The target is a PNPLA domain-containing protein from Candidatus Azambacteria; the binder is a minibinder of 65 residues.

Target sequence: MFGKIGLVLGGGGGKGLFQVGAIAEIVKNNIPFCYAAGVSAGGVAAAKCLEVMPDAEEMEKAALIKFRTPPFLTNRELFRHPLKTKSLLDNAPLKRLIAELDMDKIMNSPIEFHVITSDLLTGKEKVFSNRCGDPELFRKAIIASTAIPGVFRPEIINGAILIDGTVINPLPVKNAIAAGCDTIIVVETDPKENLISPEIFAEMGWLEILFRGYGFPVKQLIEKELIRTSRINQNLIGLKLIQRKITKAAGKKQKEIEAVFNENHFYFESRKKIRLVIIQPDKPLLTSGLKWTPNDAVQMIAEGKKIAEAELKKAGLI

Starting binder: MSKELKKKLKEKIKKEMKTLVKIVKQIKEIMKDDGDKKVIEKVNEFLKIFVELVADYVEIISSSS

Modelled complex:
């Protein structure tokens, strides 16, 4: 028995095509997740998943048609007003793809879905839910979650100025914990060690270097998230052990102490150990999350399917 | 968000702290005449573990604004 299952999808731009492959495998095997949290590309992938479920083949097919190549244009205002413009690229093609989403299916899904953004004015996380009752607001939140600072224009929702959630919460495991998930399937887009060679560096332009450097503090936030989850698990186990030690140490008062714990049930007592099932590539998928070929797209989807199958089998979920 | 999730988790944490206080008070009453240092030391360890769990969940709540 797996308890409440959550799906957590990190960012990665075009590396989100790996997530499409992983999601297709999850959907194909009817894994009964009831909660999803996505940031950036992961937010778009989760939205598409909720739109097309239970059709795993449509998940892959739509991605190969709509995201064969990057859905971005050069921002022409950069050449005329380089210091006044708010972005390097124009995400109008991406916005058009998100505009095609069937928000009725997404908003009415039995799966609770959260999209992570960052508030530029406050420096705090801002989370949007498909339970908010406003389909067009939630569509804007999906767009806002992809708005990488400096790369894409920020989005404005009800006076908040919103950017990509990866700067604050790049892997929303804590959101799934807060939702009460006992098993969390995590789909990352980077390998555990994300190393490049000097030969790869020699071929990188300044934008690719900026994007890679942006990823370093993001990885630190992910590591802190995983450390917190591990600490919670250790303390959940420790809490049960120390209850038994108190009872045993009470000697002839043991039954009275046991009654105290039996009469005073608490949430942490009933909380299962949080199991993470991490689906991530073995090697870097792309030099940059902003540039890829149709062959890259096919390969990333295939790799996502392969690794998801292996990790789901290892976890006993299939 | 999940203002509803945040609210629900916040209420759970408040209830947890009330339950913790009740447990500690009841154990102290049961053990008041024994003076057993081992029980008190283990209750202190229980408190440490419990408070650390609360702190991690409070961090989850506060970072999700």
């Amino acid at each position: 028995m797996f308890g409440k299952i959550g799906l957590v999808l990190g960012g990665g731009g075009g590396k989100g095509l790996f997530q499409v492959g992983a999601i297709a495998e999850i959907v194909k095997n009817n894994i009964p997740f009831c909660y999803a949290a996505g940031v950036s590309a992961g937010g778009v992938a989760a939205a598409k998943c909720l739109e097309v479920m239970p059709d795993a083949e449509e998940m892959e097919k739509a991605a190969l048609i709509k995201f064969r190549t990057p859905p971005f244009l050069t921002n022409r205002e950069l050449f005329r007003h380089p210091l006044k413009t708010k972005s390097l690229l124009d995400n109008a093609p991406l916005k058009r793809l998100i505009a095609e989403l069937d928000m009725d299916k997404i908003m009415n899904s039995p799966i609770e879905f959260h999209v992570i953004t960052s508030d530029l004015l406050t420096g705090k996380e801002k989370v949007f839910s498909n339970r908010c009752g406003d389909p067009e607001l939630f569509r804007k939140a999906i767009i806002a979650s992809t708005a990488i600072p400096g790369v894409f224009r920020p989005e404005i929702i009800n006076g908040a100025i919103l950017i990509d959630g990866t700067v604050i919460n790049p892997l929303p495991v804590k959101n799934a914990i807060a939702a009460g998930c006992d098993t969390i399937i995590v789909v990352e887009t980077d390998p555990k060690e994300n190393l490049i060679s000097p030969e790869i560096f020699a071929e990188m332009g300044w934008l690719e270097i900026l994007f890679r450097g942006y990823g370093f503090p993001v990885k630190q936030l992910i590591e802190k998230e995983l450390i917190r989850t591990s600490r919670i698990n250790q303390n959940l186990i420790g809490l049960k052990l120390i209850q038994r030690k108190i009872t045993k140490a009470a000697g002839k008062k043991q039954k009275e102490i046991e009654a105290v714990f039996n009469e005073n049930h608490f949430y942490f007592e009933s909380r299962k150990k949080i199991r993470l099932v991490i689906i991530q590539p073995d090697k870097p998928l792309l030099t940059s999350g902003l540039k890829w070929t149709p062959n890259d797209a096919v390969q990333m989807i295939a790799e996502g399917k392969k690794i998801a199958e292996a990790e789901l089998k290892k976890a006993g979920l299939i | 968000m999940s203002k509803e999730l945040k609210k629900k988790l916040k209420e759970k944490i408040k209830k947890e702290m009330k339950t913790l206080v009740k447990i500690v008070k009841q154990i102290k009453e049961i053990m008041k005449d024994d003076g057993d240092k081992k029980v008190i030391e283990k209750v202190n360890e229980f408190l440490k573990i419990f408070v650390e769990l609360v702190a991690d969940y409070v961090e989850i709540i506060s970072s999700s604004s």

The site is largely helical and mixes greasy and charged surface. The target's L239, I242, I246, F261, F266 and F268 offer hydrophobic and aromatic contacts, K174, R228, R231, K245, K253 and R271 bring positive charge, and a strand edge runs through E112, H114 and V127. The binder lays two helices, helix 1 and helix 2, across this surface. Every structure here is a computer model, and every outcome is an estimate from such models; nothing has been measured.

The first variant is K42L + E59D + S64L. Relative to the starting design, it is predicted to bind better, so it becomes the current lead. On helix 2, K42 lies against the target's I242, K245, I246 and A249; L42 keeps only K245 and I246. D59 keeps the salt bridge to the target's R228, while L64, in the C-terminal loop, trades a hydrogen bond with K174 for light contact. One plausible gain is removing a positive charge beside the target's K245, but the three mutations are not separated.

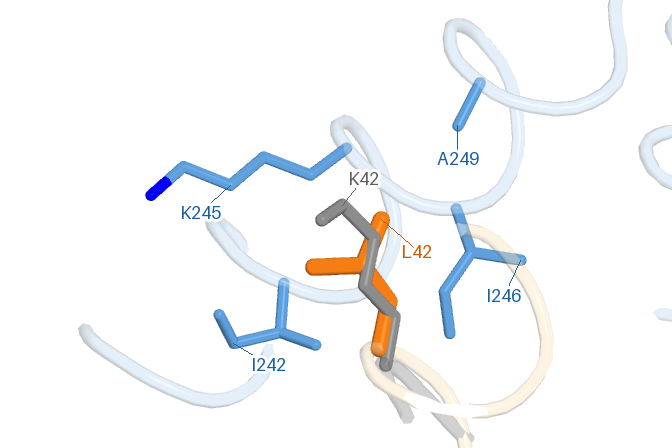
Close-up of K42L, with the old side chain in gray, the new one in orange and the target's I242, K245, I246 and A249 in blue. These views use one predicted model apiece and draw its polar contacts as dashes; the text goes by what most predictions agree on, which may be fewer bonds.

Next comes M1V + Y57K + I60R. The variant's predicted affinity for the target falls sharply, and the lead stays put. Y57, on helix 2, rests against the target's I177, I232, Y267 and F268 and hydrogen-bonds to R271; K57 instead places a positive charge near R271. I60 sits by K174, I177 and R228, and R60 keeps those contacts but crowds R228 with like charge. Repulsion at this basic end of the site probably contributes. V1 finds no stable contact.

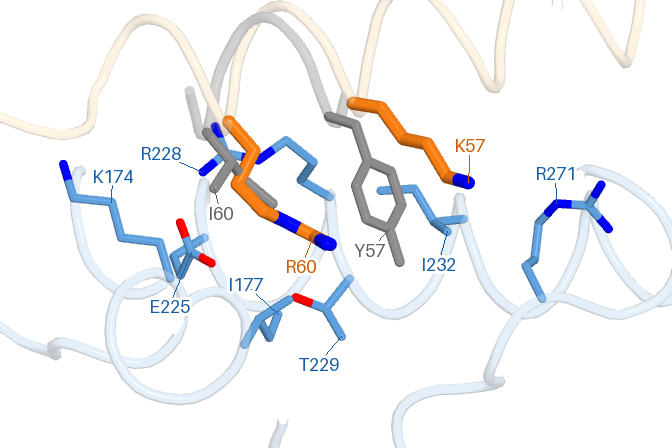
Close-up of Y57K and I60R, with the target's K174, I177, E225, R228, T229, I232 and R271 drawn.

F46L + L53N + I60K changes three helix 2 residues. The model expects it to bind the target much worse, so it is set aside. F46 touches the target's L239, I242, I246, F261 and F266; L46 loses L239 and F261. L53 covers I232, N235, L236 and F268, whereas N53 keeps only F268 and gains a hydrogen bond to R271. K60 gives up its predecessor's packing and sits near R271 with like charge. Lost hydrophobic contact is a likely factor, though the shares of the three mutations are unknown.

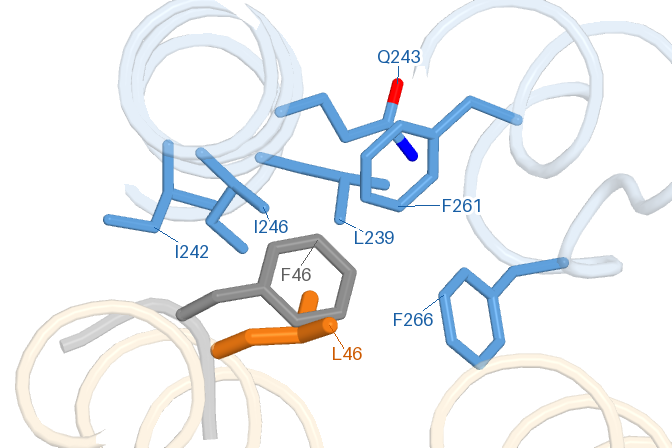
Close-up of F46L, with the target's L239, I242, Q243, I246, F261 and F266 drawn.

The next variant, S2P + L5H + M31L, sits entirely on helix 1. Relative to the current lead, it is predicted to bind better, and all three mutations carry forward. S2 touches only the target's V127; P2 also reaches H114 and S129. H5 keeps L5's contacts with A178 and A179 and adds packing and a hydrogen bond to E112. L31 loses K253 and only grazes I257. The new contacts near the strand edge plausibly outweigh that loss, but the mutations are not tested apart.

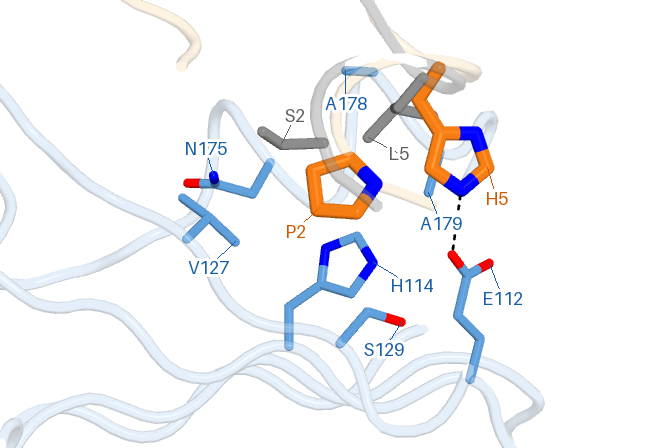
Close-up of S2P and L5H, with the target's E112, H114, V127, S129, N175, A178 and A179 drawn.

Now E16N + Y57E + S63G. The variant's affinity for the target is predicted to decrease, and the lead is unchanged. On helix 1, N16 keeps one of E16's two hydrogen bonds to the target's backbone, at Y267, and loses packing on F266 and F268. G63, near the end of helix 2, gives up the hydrogen bonds to K174. E57 gains a salt bridge with R271 and a hydrogen bond to Y267 but leaves I177 and I232. A charged side chain may be a poor trade for an aromatic one here, though this variant alone cannot assign the loss.

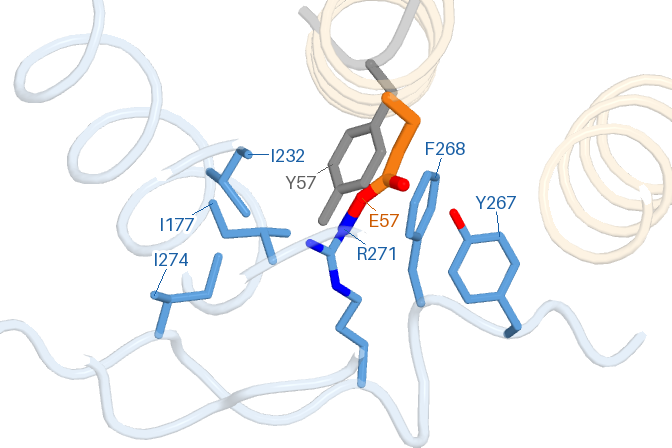
Close-up of Y57E, with the target's I177, I232, Y267, F268, R271 and I274 drawn.

I30L + F46Q + D56E is modelled next, and the prediction is that it binds the target worse. It is not kept. L30, on helix 1, retains its backbone hydrogen bond to the target's K253 and its packing on E256 and I257. E56, on helix 2, preserves D56's contacts, including the salt bridge with R231. Q46 still meets I242, I246 and F261 but loses L239 and F266. A polar side chain on that greasy patch is the likeliest weakness, without being proven the cause.

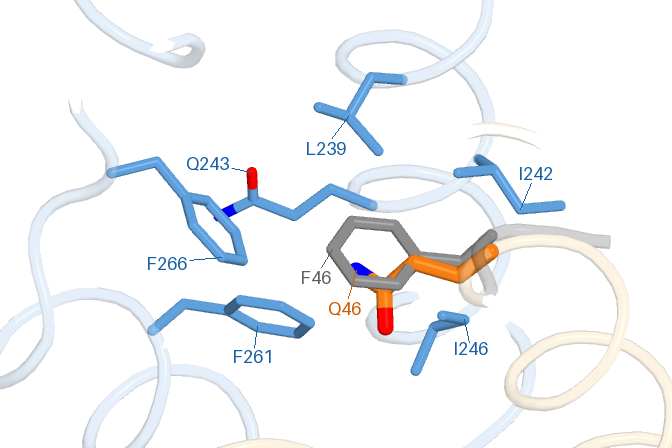
Close-up of F46Q, with the target's L239, I242, Q243, I246, F261 and F266 drawn.

E16N + E45T + S63G brings back two mutations seen earlier. Relative to the current lead, it is predicted to bind about the same, and the lead is retained. N16 again keeps the hydrogen bond to the target's Y267 backbone, now with packing on Y267 and F268. T45, on helix 2, still touches I242, and G63 holds K174 through its own backbone. Because E16N and S63G are tolerated together here, the earlier loss alongside Y57E points toward Y57E.

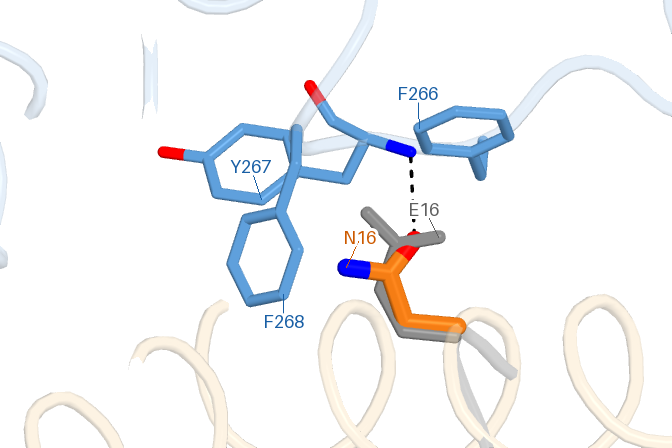
Close-up of E16N, with the target's F266, Y267 and F268 drawn.

With I23L + F50T + V54F, the variant's predicted affinity decreases, and the lead stays. L23, on helix 1, keeps the target's F261, N264 and F266 but loses V260. On helix 2, F54 still packs on F268, while T50 only brushes L239 and F266 where F50 had packed on both and on F268. Replacing a large aromatic with a small polar residue probably weakens this greasy patch, though the other two mutations may also matter.

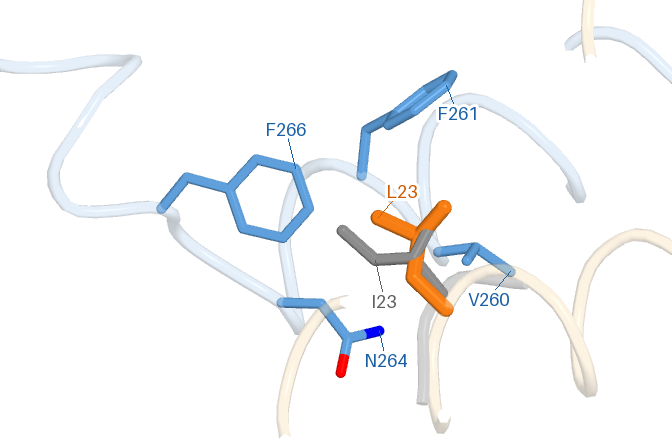
Close-up of I23L, with the target's V260, F261, N264 and F266 drawn.

E16N + Q26D + S63G follows. It is expected to bind the target no differently, so nothing changes in the lead. N16 and G63 behave as they did with E45T. D26, on helix 1, keeps packing on the target's V260 but loses Q26's hydrogen bond to N264. That bond therefore seems dispensable in this setting, perhaps because the surrounding contacts suffice.

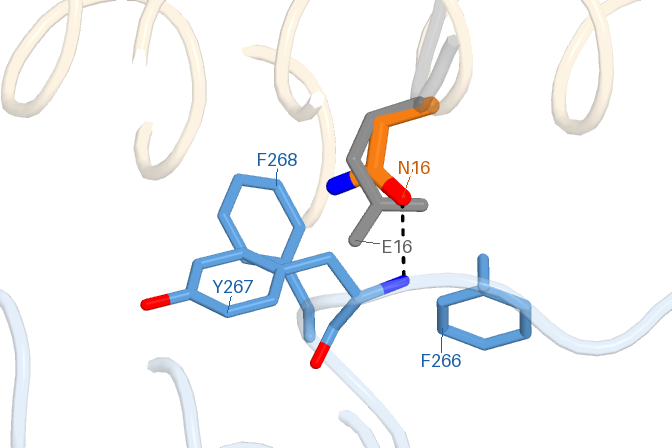
Close-up of E16N in this variant, with the target's F266, Y267 and F268 drawn.

E16D + L42Q + I49V spans both helices. Relative to the current lead, it is predicted to bind about the same and is not carried forward. D16 keeps both hydrogen bonds to the target's backbone, at Y267 and F268. On helix 2, Q42 makes the same contacts with K245 and I246 as L42, and V49 swaps G238 for I242 while holding N235 and L239. Position 42 therefore seems to accept an uncharged polar residue as well as a greasy one, which fits the idea that losing lysine's charge matters more there than gaining hydrophobicity.

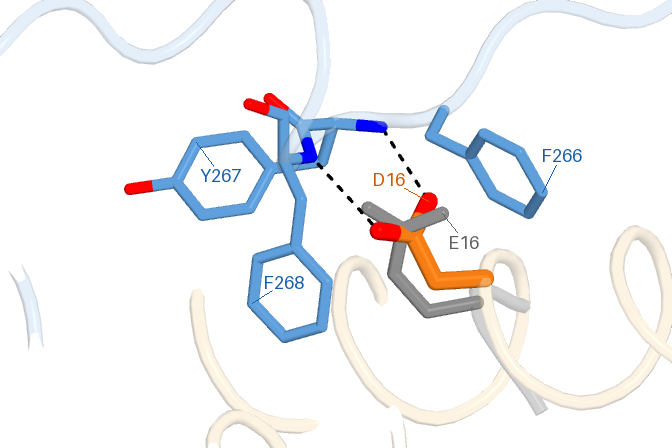
Close-up of E16D, with the target's F266, Y267 and F268 drawn.

For Q26N + F46Y + D59Y, the variant's predicted affinity for the target decreases, and the lead holds. N26 loses the hydrogen bond to the target's N264, much as D26 did without apparent cost. Y46 keeps L239, I242, I246 and F261 but not F266. Y59 packs on R228 in place of D59's salt bridge. Losing a negative charge opposite that arginine is a reasonable suspect, as is the added polarity at 46; the contacts do not decide between them.

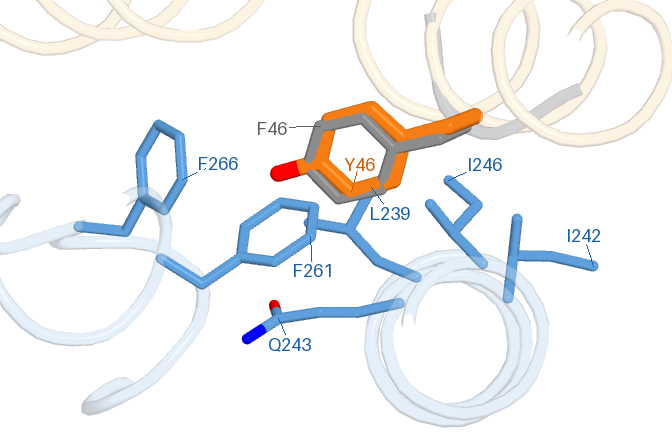
Close-up of F46Y, with the target's L239, I242, Q243, I246, F261 and F266 drawn.

I27Y + I30T + L53M is predicted to bind the target worse, so the lead remains. On helix 1, Y27 adds I257 to the target's V260 and F261, and T30 keeps every listed contact of I30. On helix 2, M53 keeps N235, L236 and F268 but loses I232 and L239. Reduced hydrophobic contact at 53 may contribute, yet the contacts alone do not fully explain the drop.

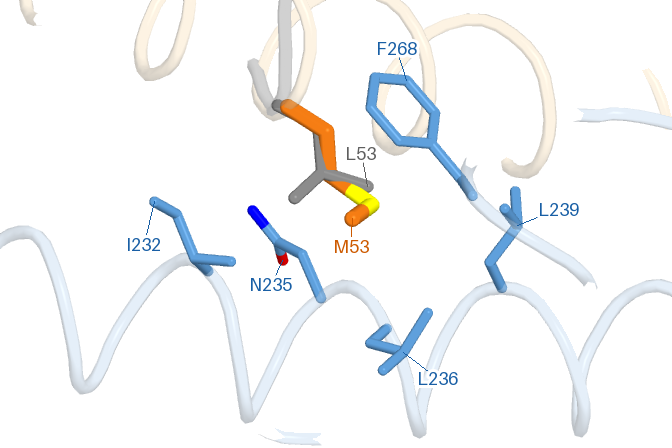
Close-up of L53M, with the target's I232, N235, L236, L239 and F268 drawn.

Next is F50M + L53A + L64F. Relative to the current lead, it is predicted to bind far worse, and it is dropped. M50 retains F50's contacts with the target's L239, F266 and F268, and F64 retains N175 and A178 but not K174. A53 is left with F268 alone, losing I232, N235, L236 and L239. Alanine is probably too small to cover this patch, though the other mutations could add to the damage.

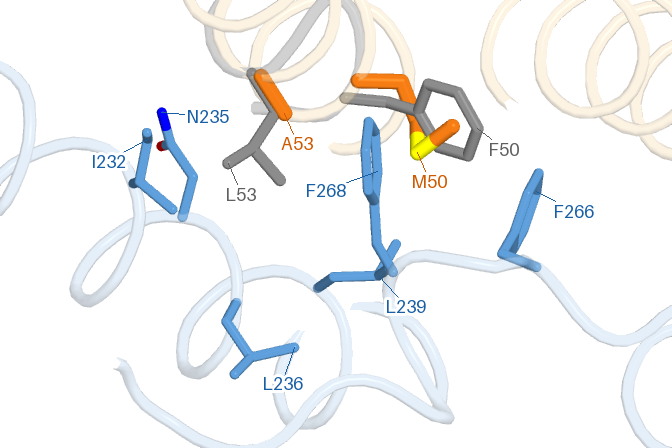
Close-up of F50M and L53A, with the target's I232, N235, L236, L239, F266 and F268 drawn.

In P2S + L9Y + Y57N, the variant's affinity is again predicted to decrease, leaving the lead in place. S2 falls back to the target's V127 alone. Y9, on helix 1, exchanges packing on A178 for a hydrogen bond to R271. N57 also hydrogen-bonds to R271 but keeps only F268 of Y57's packing partners. Polar contact with the arginine probably does not repay the lost hydrophobic contact, though the three mutations remain entangled.

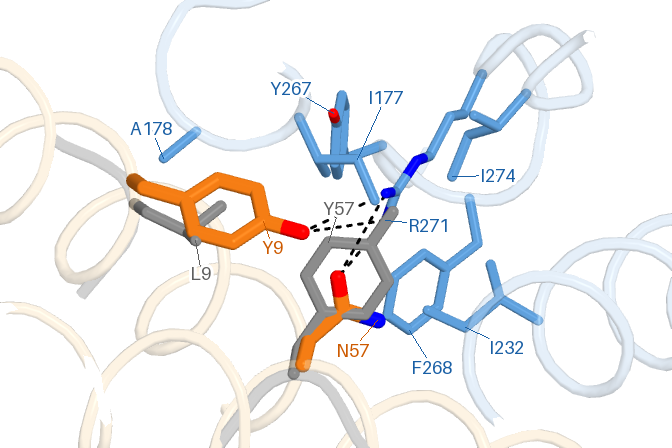
Close-up of L9Y and Y57N, with the target's I177, A178, I232, Y267, F268, R271 and I274 drawn.

E45T + Y57S + S65M is expected to bind the target worse, and it is not adopted. T45 still touches the target's I242 and was tolerated earlier, so suspicion falls on the other two. S57 barely reaches F268 and R271, and is probably too small to replace the tyrosine. M65, in the C-terminal loop, loses the hydrogen bonds to E125 and V127. Either change could account for the drop.

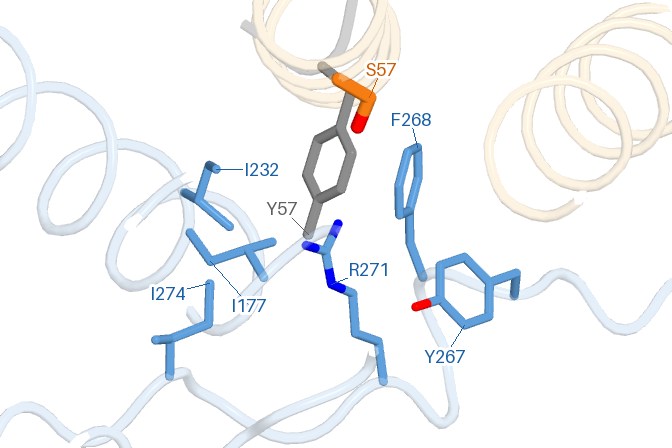
Close-up of Y57S, with the target's I177, I232, Y267, F268, R271 and I274 drawn.

The best design overall is therefore the one carrying S2P, L5H, M31L, K42L, E59D and S64L, predicted to bind better than the start through a confidently modelled interface.

Final binder: MPKEHKKKLKEKIKKEMKTLVKIVKQIKEILKDDGDKKVIELVNEFLKIFVELVADYVDIISSLS

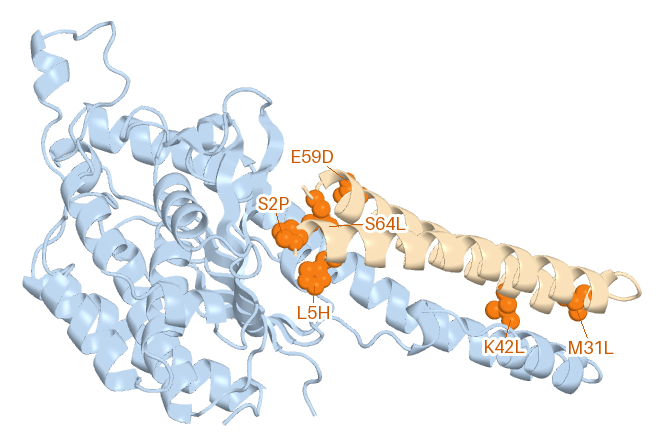
The whole final complex, target pale blue and binder pale orange, with side chains that differ from the start shown as orange spheres.

What the predictions favor is a broad greasy face on helix 2. F46, F50, L53 and Y57 carry much of it, against the target's I232, L239, I246, F266 and F268. Positions 46 and 50 look best as phenylalanine, and 53 as leucine: every replacement tried at these three sits in a variant predicted to be weaker, though always in company. Y57 has the firmest case, since lysine, glutamate, asparagine and serine all accompany predicted losses, and the glutamate loss is the best isolated.

Charge needs matching to place. Near the target's R228 and R271, lysine or arginine at 60 is best avoided and isoleucine kept, while an acid at 59 suits R228. At 42, leucine or glutamine seems preferable to lysine beside K245. At the strand edge, P2 and H5 are favored as a pair, with their separate worth unknown.

Other positions look forgiving. Position 16 accepts glutamate, aspartate or asparagine, 45 accepts threonine, 49 accepts valine and 63 accepts glycine. At 26, aspartate is tolerated despite losing a hydrogen bond. The broad lesson the predictions favor is to protect the large hydrophobic contacts first, keep positive charge away from the target's basic residues, and not expect a new polar contact to pay for a lost greasy one.